# Fitting a helical minibinder to an excisionase-family DNA-binding domain

How does a small protein grip a surface that mixes long, charged side chains with exposed nonpolar patches? Charged groups give up water reluctantly, so a binder has to offer them partners while still fitting the surface around them. Here that problem is posed by an excisionase-family DNA-binding domain protein from Actinomycetes, and the binder has 76 residues.

Target sequence: MTAPPLPVDPYRHEDHAVGSALTRPARLLLTVEEAADRLSVGRTTLYGLIGAGQITSVRIGRLRRLRLADIEAYAASLPTDIHEEG

Starting binder: SSAEELLEEVIDLLAYIREELEGGLGDFNEIQLDLILDDIEDYVDELEEHGADPEILRKLRAAIRRFRARMRRRRA

A model of the two together, with the target as the first chain:
Amino acid sequence: MTAPPLPVDPYRHEDHAVGSALTRPARLLLTVEEAADRLSVGRTTLYGLIGAGQITSVRIGRLRRLRLADIEAYAASLPTDIHEEG
Amino acid sequence: SSAEELLEEVIDLLAYIREELEGGLGDFNEIQLDLILDDIEDYVDELEEHGADPEILRKLRAAIRRFRARMRRRRA
């Protein structure tokens, strides 16, 4: 199941998604699905955040996209520890 | 290739909305649903500019209209 199209060992390095999971950032602009996945929320939640102005979206023509930087900024803005602020 | 990826994105969004409507929206806000449907309409217009099959466009637009009609009935 996990083998296609990698079944040939002599070139395993070519089929391995080298840098895909290790490279940061992989994409600058994300679809709504990709952005929601990055935040571990549903798409309805992400659309709610966009509608409330909590996350900025952009347009490429008619396509709604989200900047990776804006997603990261939103995540960084969430409260973590109320006990100490430092 | 770009048009194929956009069509897949549209179909996936429509499937997502259908699942939400079938599962009972509960607190699904009308604003959020309107934003999603507005995006889908924009994307269908983009597909039309890329020369997508008119039959596909018609079916996509009909699906959008059915979803909006279901939303209006919830107010009755």

Every structure and outcome here is a computed prediction, unconfirmed by experiment. Each step mutates the parent sequence, meaning the best design so far, and only improvements are carried forward. Target residues are labelled as such; all others belong to the binder.

## The contact faces of helices 1 and 2

Step 1. Glu20 on helix 1 grazes target Thr44, and Asp45 on helix 2 rests against target Arg62. Is predicted binding preserved, improved or reduced following E20D+D45E?

Result: Reduced. Asp20 has no stable partner, Glu45 still meets target Arg62, and Glu9 leaves target Thr31. Both charges are conserved, so side-chain length probably matters at one position or both.

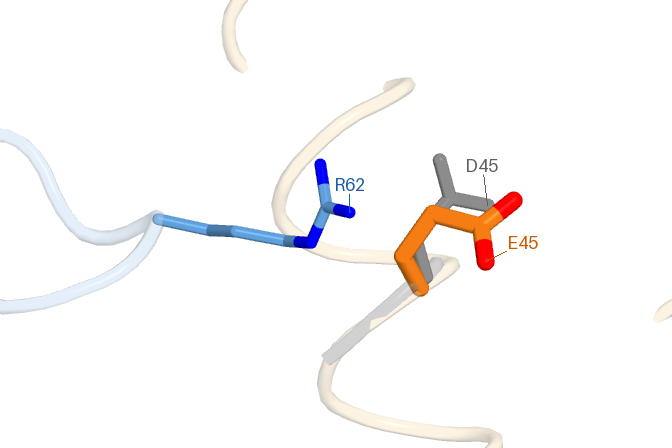
D45E beside target Arg62, with the old side chain gray, the new one orange and the target blue. Here and below, any dashes link polar atoms that lie close in one sampled model; some don't hold up in repeat predictions, and the text doesn't count them.

Step 2. Tyr16 lies against target Arg43 and Thr44, hydrogen-bonding to the threonine's side chain and backbone, while Ile36 touches target Tyr47. Could Y16W+I36M boost binding?

Result: No, predicted binding drops sharply. Met36 keeps its neighbor, but Trp16 retains only packing against target Thr44. The lost hydrogen bonds are a plausible cause, although Met36 may contribute.

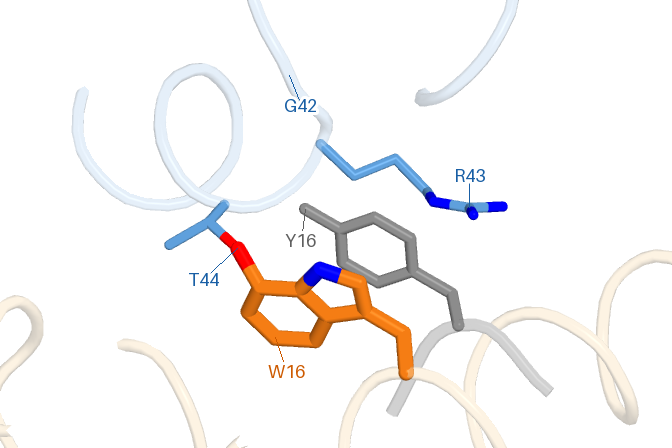
Y16W with target Gly42, Arg43 and Thr44.

Step 3. Leu13 brushes target Arg43, and Ala76 has no regular target contact. Does the L13D+A76Q variant hold on as well as before?

Result: No, it is predicted to hold less well. Asp13 forms a salt bridge with target Arg43, and Gln76 stays unengaged. These contacts do not explain the decline.

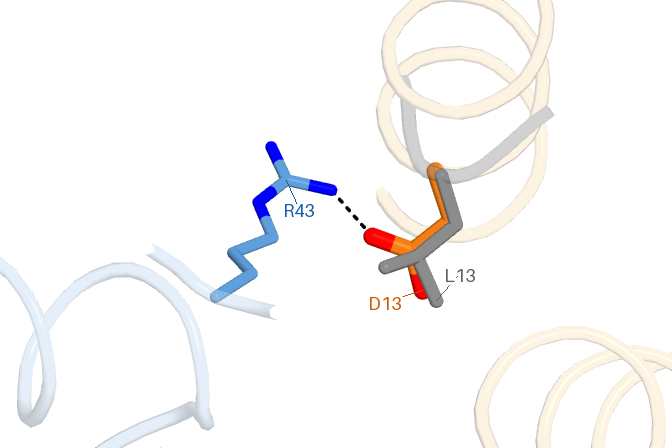
L13D with target Arg43.

Step 4. Leu6 makes a hydrophobic contact with target Leu63, and Leu13 lies just within reach of target Arg43. How does predicted affinity change with L6W+L13D?

Result: It falls steeply, and the binder cannot be placed reliably. The loss exceeds that of the previous Asp13 variant, suggesting that tryptophan is a poor fit at position 6.

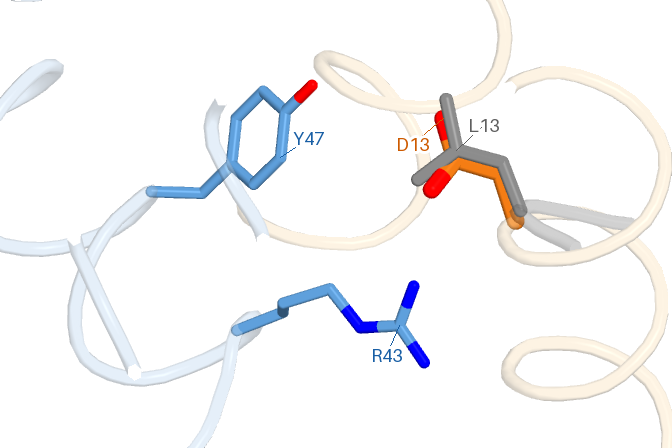
L13D with target Arg43 and Tyr47, the variant overlaid on the parent's pose.

Step 5. Glu9 touches target Thr31 and pairs with target Arg65. The binder's Tyr43 lies against target Arg62 and Leu63 and hydrogen-bonds to the backbone of target Arg64. What is the expected outcome of E9Y+Y43D?

Result: Greatly diminished binding is expected, with no dependable bound arrangement. Aspartate probably cannot replace the reach and ring surface of Tyr43, though the two mutations are not separated here.

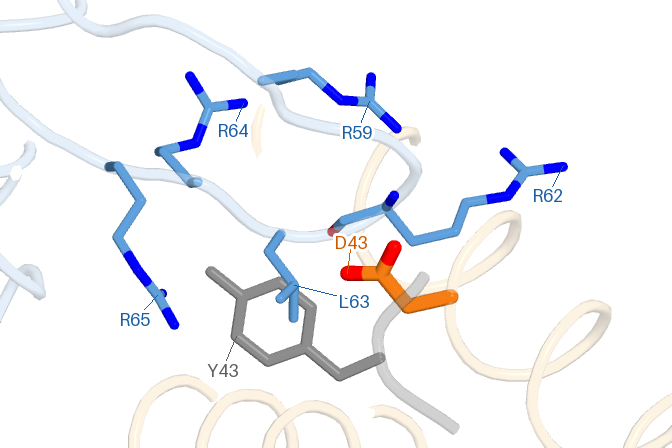
Y43D with target Arg59, Arg62, Leu63, Arg64 and Arg65.

## Around the target's arginines and Thr44

Step 6. Asp39 forms salt bridges with target Arg59 and Arg64 and a hydrogen bond with target Tyr47. Glu46 pairs with target Arg62. Does D39Y+E46W preserve, improve or reduce predicted binding?

Result: It reduces it greatly, leaving the binder's placement uncertain. Two bulky aromatics replace two carboxylates, which likely deprives the arginines of their charge partners.

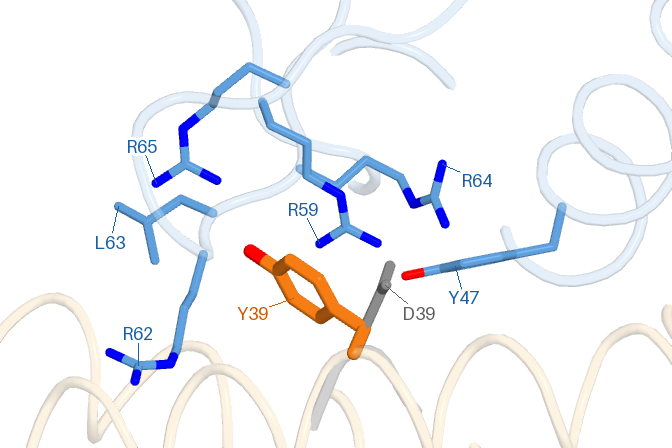
D39Y overlaid on the parent's pose, with target residues including Tyr47, Arg59 and Arg64.

Step 7. Asp45 rests on target Arg62, while Glu46 pairs with its charge. Could D45E+E46M strengthen binding?

Result: No, modelled binding is much weaker. Met46 touches target Arg62 and Leu63, but Glu45 hardly reaches that arginine, Tyr43 loses it, and Leu6 leaves target Leu63. The new nonpolar contact apparently cannot repay the lost salt bridge and packing.

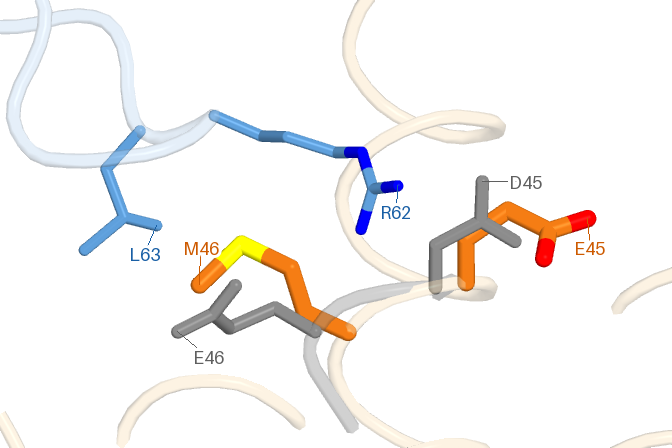
D45E+E46M with target Arg62 and Leu63.

Step 8. Tyr16 hydrogen-bonds to target Thr44 and Tyr43 to the backbone of target Arg64, and both rings pack against the target. Does the Y16F+Y43K variant keep its grip?

Result: No, its predicted grip is far weaker, and no trustworthy complex emerges. Phenylalanine lacks the hydroxyl, and lysine brings positive charge toward arginines; either could be responsible.

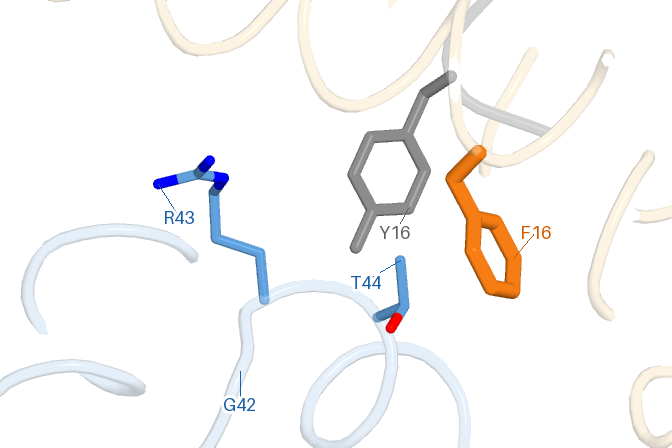
Y16F with target Gly42, Arg43 and Thr44.

Step 9. Glu9 engages target Thr31 and Arg65, while Tyr16 covers target Arg43 and Thr44. What happens to predicted affinity with E9D+Y16E?

Result: It falls. The binder shifts, with Glu16 pairing with target Arg43 and touching target Thr44, and Asp9 approaching target Glu33. Glu20 gains a hydrogen bond to target Thr44, but Leu6 and Tyr43 lose packing. Repulsion between the acids and the lost contacts probably outweigh the gains.

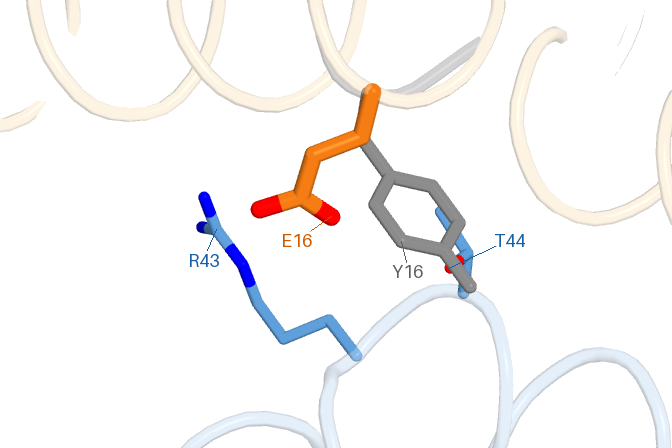
Y16E with target Arg43 and Thr44, the parent overlaid on the variant's pose.

Step 10. Asp39 links target Tyr47, Arg59 and Arg64, and Asp45 adjoins target Arg62. What should we expect from D39M+D45N?

Result: Much poorer predicted binding, with no well-defined position on the target. Both mutations remove negative charge from beside arginines, a likely cost that cannot be assigned to either alone.

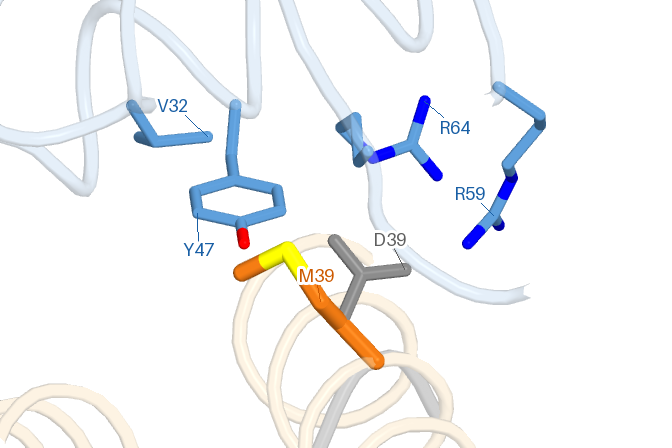
D39M overlaid on the parent's pose, with target Val32, Tyr47, Arg59 and Arg64.

## The start of helix 2 and the middle of helix 1

Step 11. Ile31 sits near the start of helix 2 without a lasting target contact. Is predicted binding preserved, improved or reduced following I31P?

Result: Improved, and I31P joins the parent sequence. Pro31 has no lasting contact either, so contacts offer no explanation. Proline is often well tolerated in a helix's first turn, where its rigidity may help set the backbone.

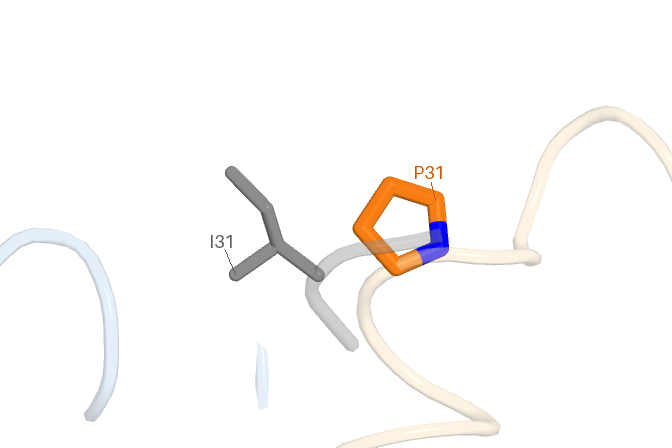
I31P, with no target residue near enough to draw.

Step 12. Glu9 still meets target Thr31 and Arg65, and Leu13 skims target Arg43. Could E9Y+L13D boost binding?

Result: Yes, predicted binding improves, and both mutations are kept. The binder shifts so that Tyr9 lies against target Glu33 and Arg43 while Asp13 pairs with that arginine. Pro31 reaches target Gly51, Leu35 meets target Ile50, and Gln32 hydrogen-bonds to the backbone of target Thr44. Asp12 escapes the like charge of target Glu33, although Leu6 leaves target Leu63 and Tyr16 leaves target Arg43.

Each mutation appears earlier in a weaker variant, with other partners and without Pro31. Their value therefore seems to depend on context, perhaps because together they support the shifted arrangement.

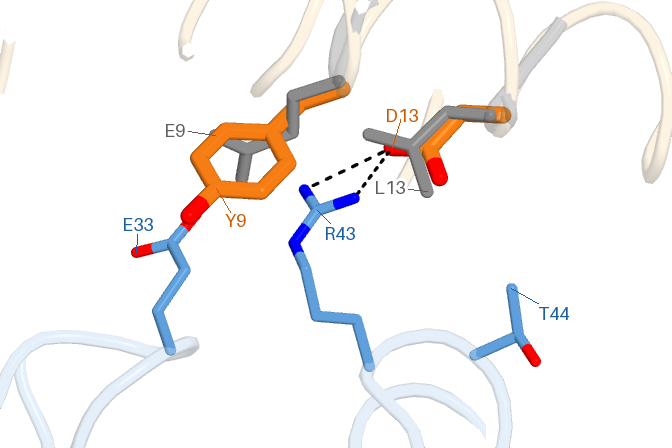
E9Y+L13D with target Glu33, Arg43 and Thr44, the parent overlaid on the variant's pose.

## Target Tyr47 and the surrounding surface

Step 13. Asp39 now packs against target Tyr47 and Arg64, with a hydrogen bond to the first and a salt bridge to the second. Does the D39N variant hold on as well as its parent?

Result: No, it is predicted to hold far less well. Asn39 keeps both interactions with target Tyr47 but loses target Arg64. Because this single mutation nearly preserves shape, it points to the negative charge as the key feature, consistent with steps 6 and 10.

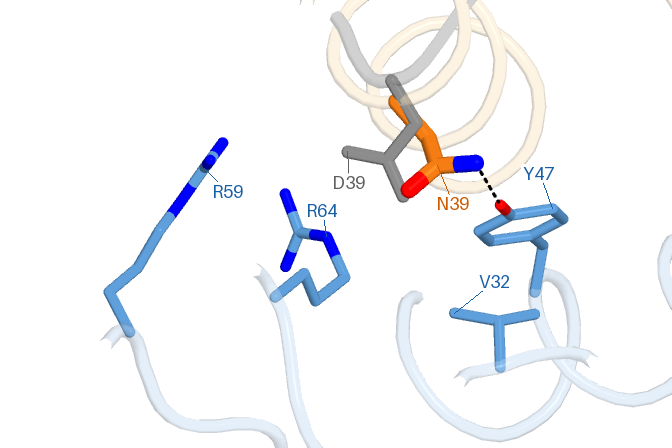
D39N with target Val32, Tyr47, Arg59 and Arg64.

Step 14. Tyr9 rests on target Glu33 and Arg43, and Ile36 on target Tyr47. How does predicted affinity respond to Y9F+I36A?

Result: It falls sharply, and the bound geometry becomes uncertain. The missing hydroxyl at position 9, the smaller hydrophobic surface at position 36, or both may account for it.

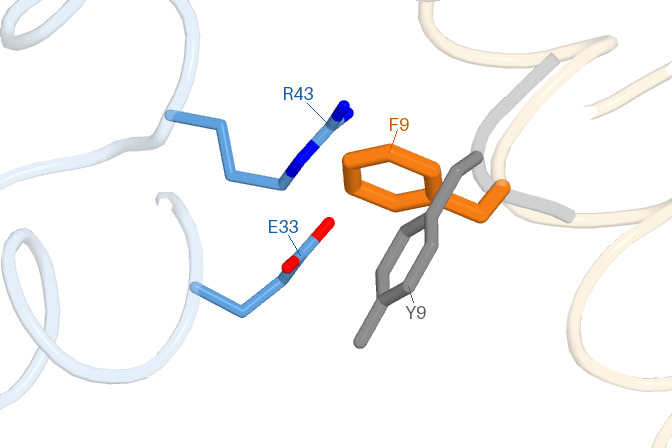
Y9F overlaid on the parent's pose, with target Glu33 and Arg43.

Step 15. Asp42 forms salt bridges with target Arg59 and Arg62, while Arg74 on helix 3 has no consistent target contact. What is the expected outcome of D42S+R74F?

Result: Improved binding is expected, and both mutations enter the parent sequence. Ser42 touches target Arg62, Asp38 gains a salt bridge with target Arg59, and Phe74 remains unengaged. Thinning a crowded group of acids may let the rest pair better, but an indirect effect of Phe74 is also possible.

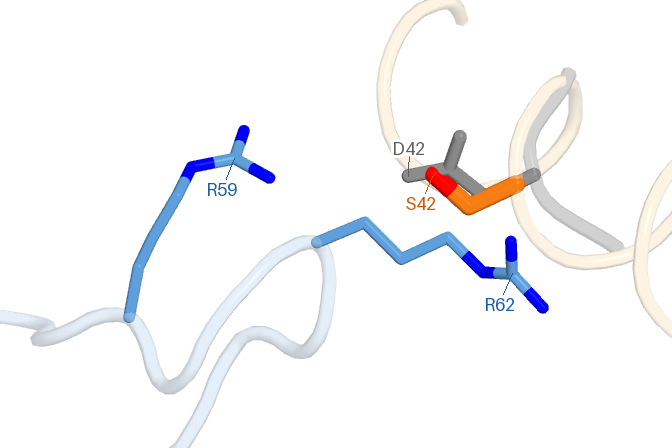
D42S with target Arg59 and Arg62.

Step 16. Asn29, in a loop, grazes target Gly48. Gln32 lies against target Tyr47 and Gly48 and hydrogen-bonds to the backbone of target Thr44. Does N29L+Q32N preserve, improve or reduce predicted binding?

Result: It reduces it greatly. Leu29 finds no stable partner, and Asn32 keeps the packing without the hydrogen bond. Asparagine, one methylene shorter, probably cannot reach, though the loop mutation may also matter.

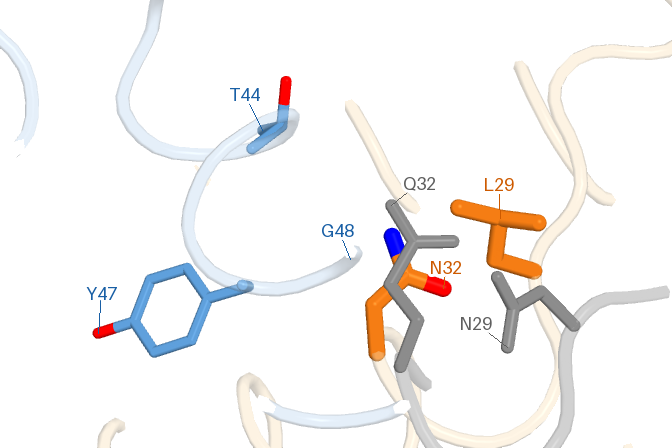
N29L+Q32N with target Thr44, Tyr47 and Gly48.

Step 17. Tyr9 spans target Glu33 and Arg43, and Glu49 pairs with target Arg62. Could Y9R+E49D tighten binding?

Result: No, predicted binding weakens. Arg9 forms a salt bridge with target Glu33 but presses against the like-charged target Arg43. Asp49 loses contact, and Asp39 loses its bridge to target Arg59. Repulsion and shorter reach plausibly outweigh the new pairing.

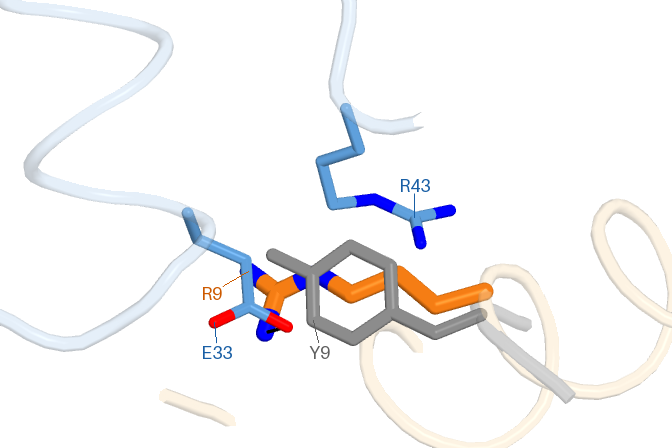
Y9R with target Glu33 and Arg43.

## The whole interface

The best design is that of step 15, carrying E9Y+L13D+I31P+D42S+R74F. Its predicted binding is far better than that of the starting binder, and its interface is modelled with confidence.

Final binder: SSAEELLEYVIDDLAYIREELEGGLGDFNEPQLDLILDDIESYVDELEEHGADPEILRKLRAAIRRFRARMRRFRA

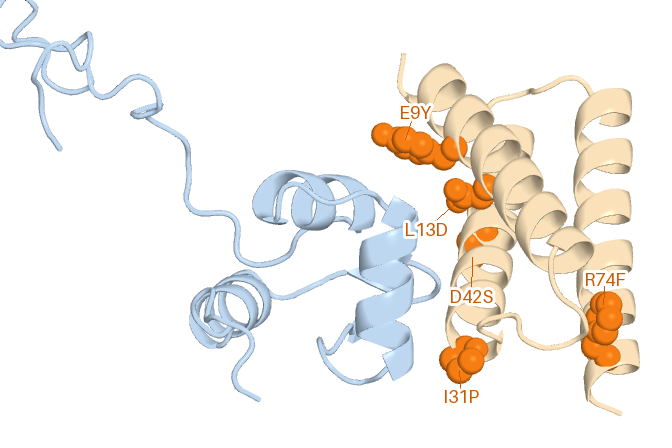
The final complex, with the target pale blue, the binder pale orange and side chains that differ from the start as orange spheres.

On helix 2, the predictions favor well-placed acids. The clearest case is Asp39, which engages target Tyr47, Arg59 and Arg64. Asp38 also pairs with target Arg59 and Glu49 with target Arg62, while position 42 can be small and neutral. Around target Tyr47, the favored design places hydrophobic Leu35 and Ile36, along with a Gln32 long enough to reach the target backbone. Proline is preferred to isoleucine at position 31.

On helix 1, the predictions favor Tyr9 and Asp13 together around target Arg43, with Tyr16 against target Thr44. Every variant that replaces Tyr16 fares worse, as does every one that replaces helix 2's Tyr43, which ends up hydrogen-bonded to target Glu33. All of those variants, however, carry a second mutation.

Above all, the predictions argue against neutralizing Asp39. More tentatively, since the evidence comes from paired mutations, they discourage shortening Gln32, Ile36 or Glu49, removing the interface tyrosines' hydroxyls, and putting a charge at position 9, where either sign can meet a like charge on the target.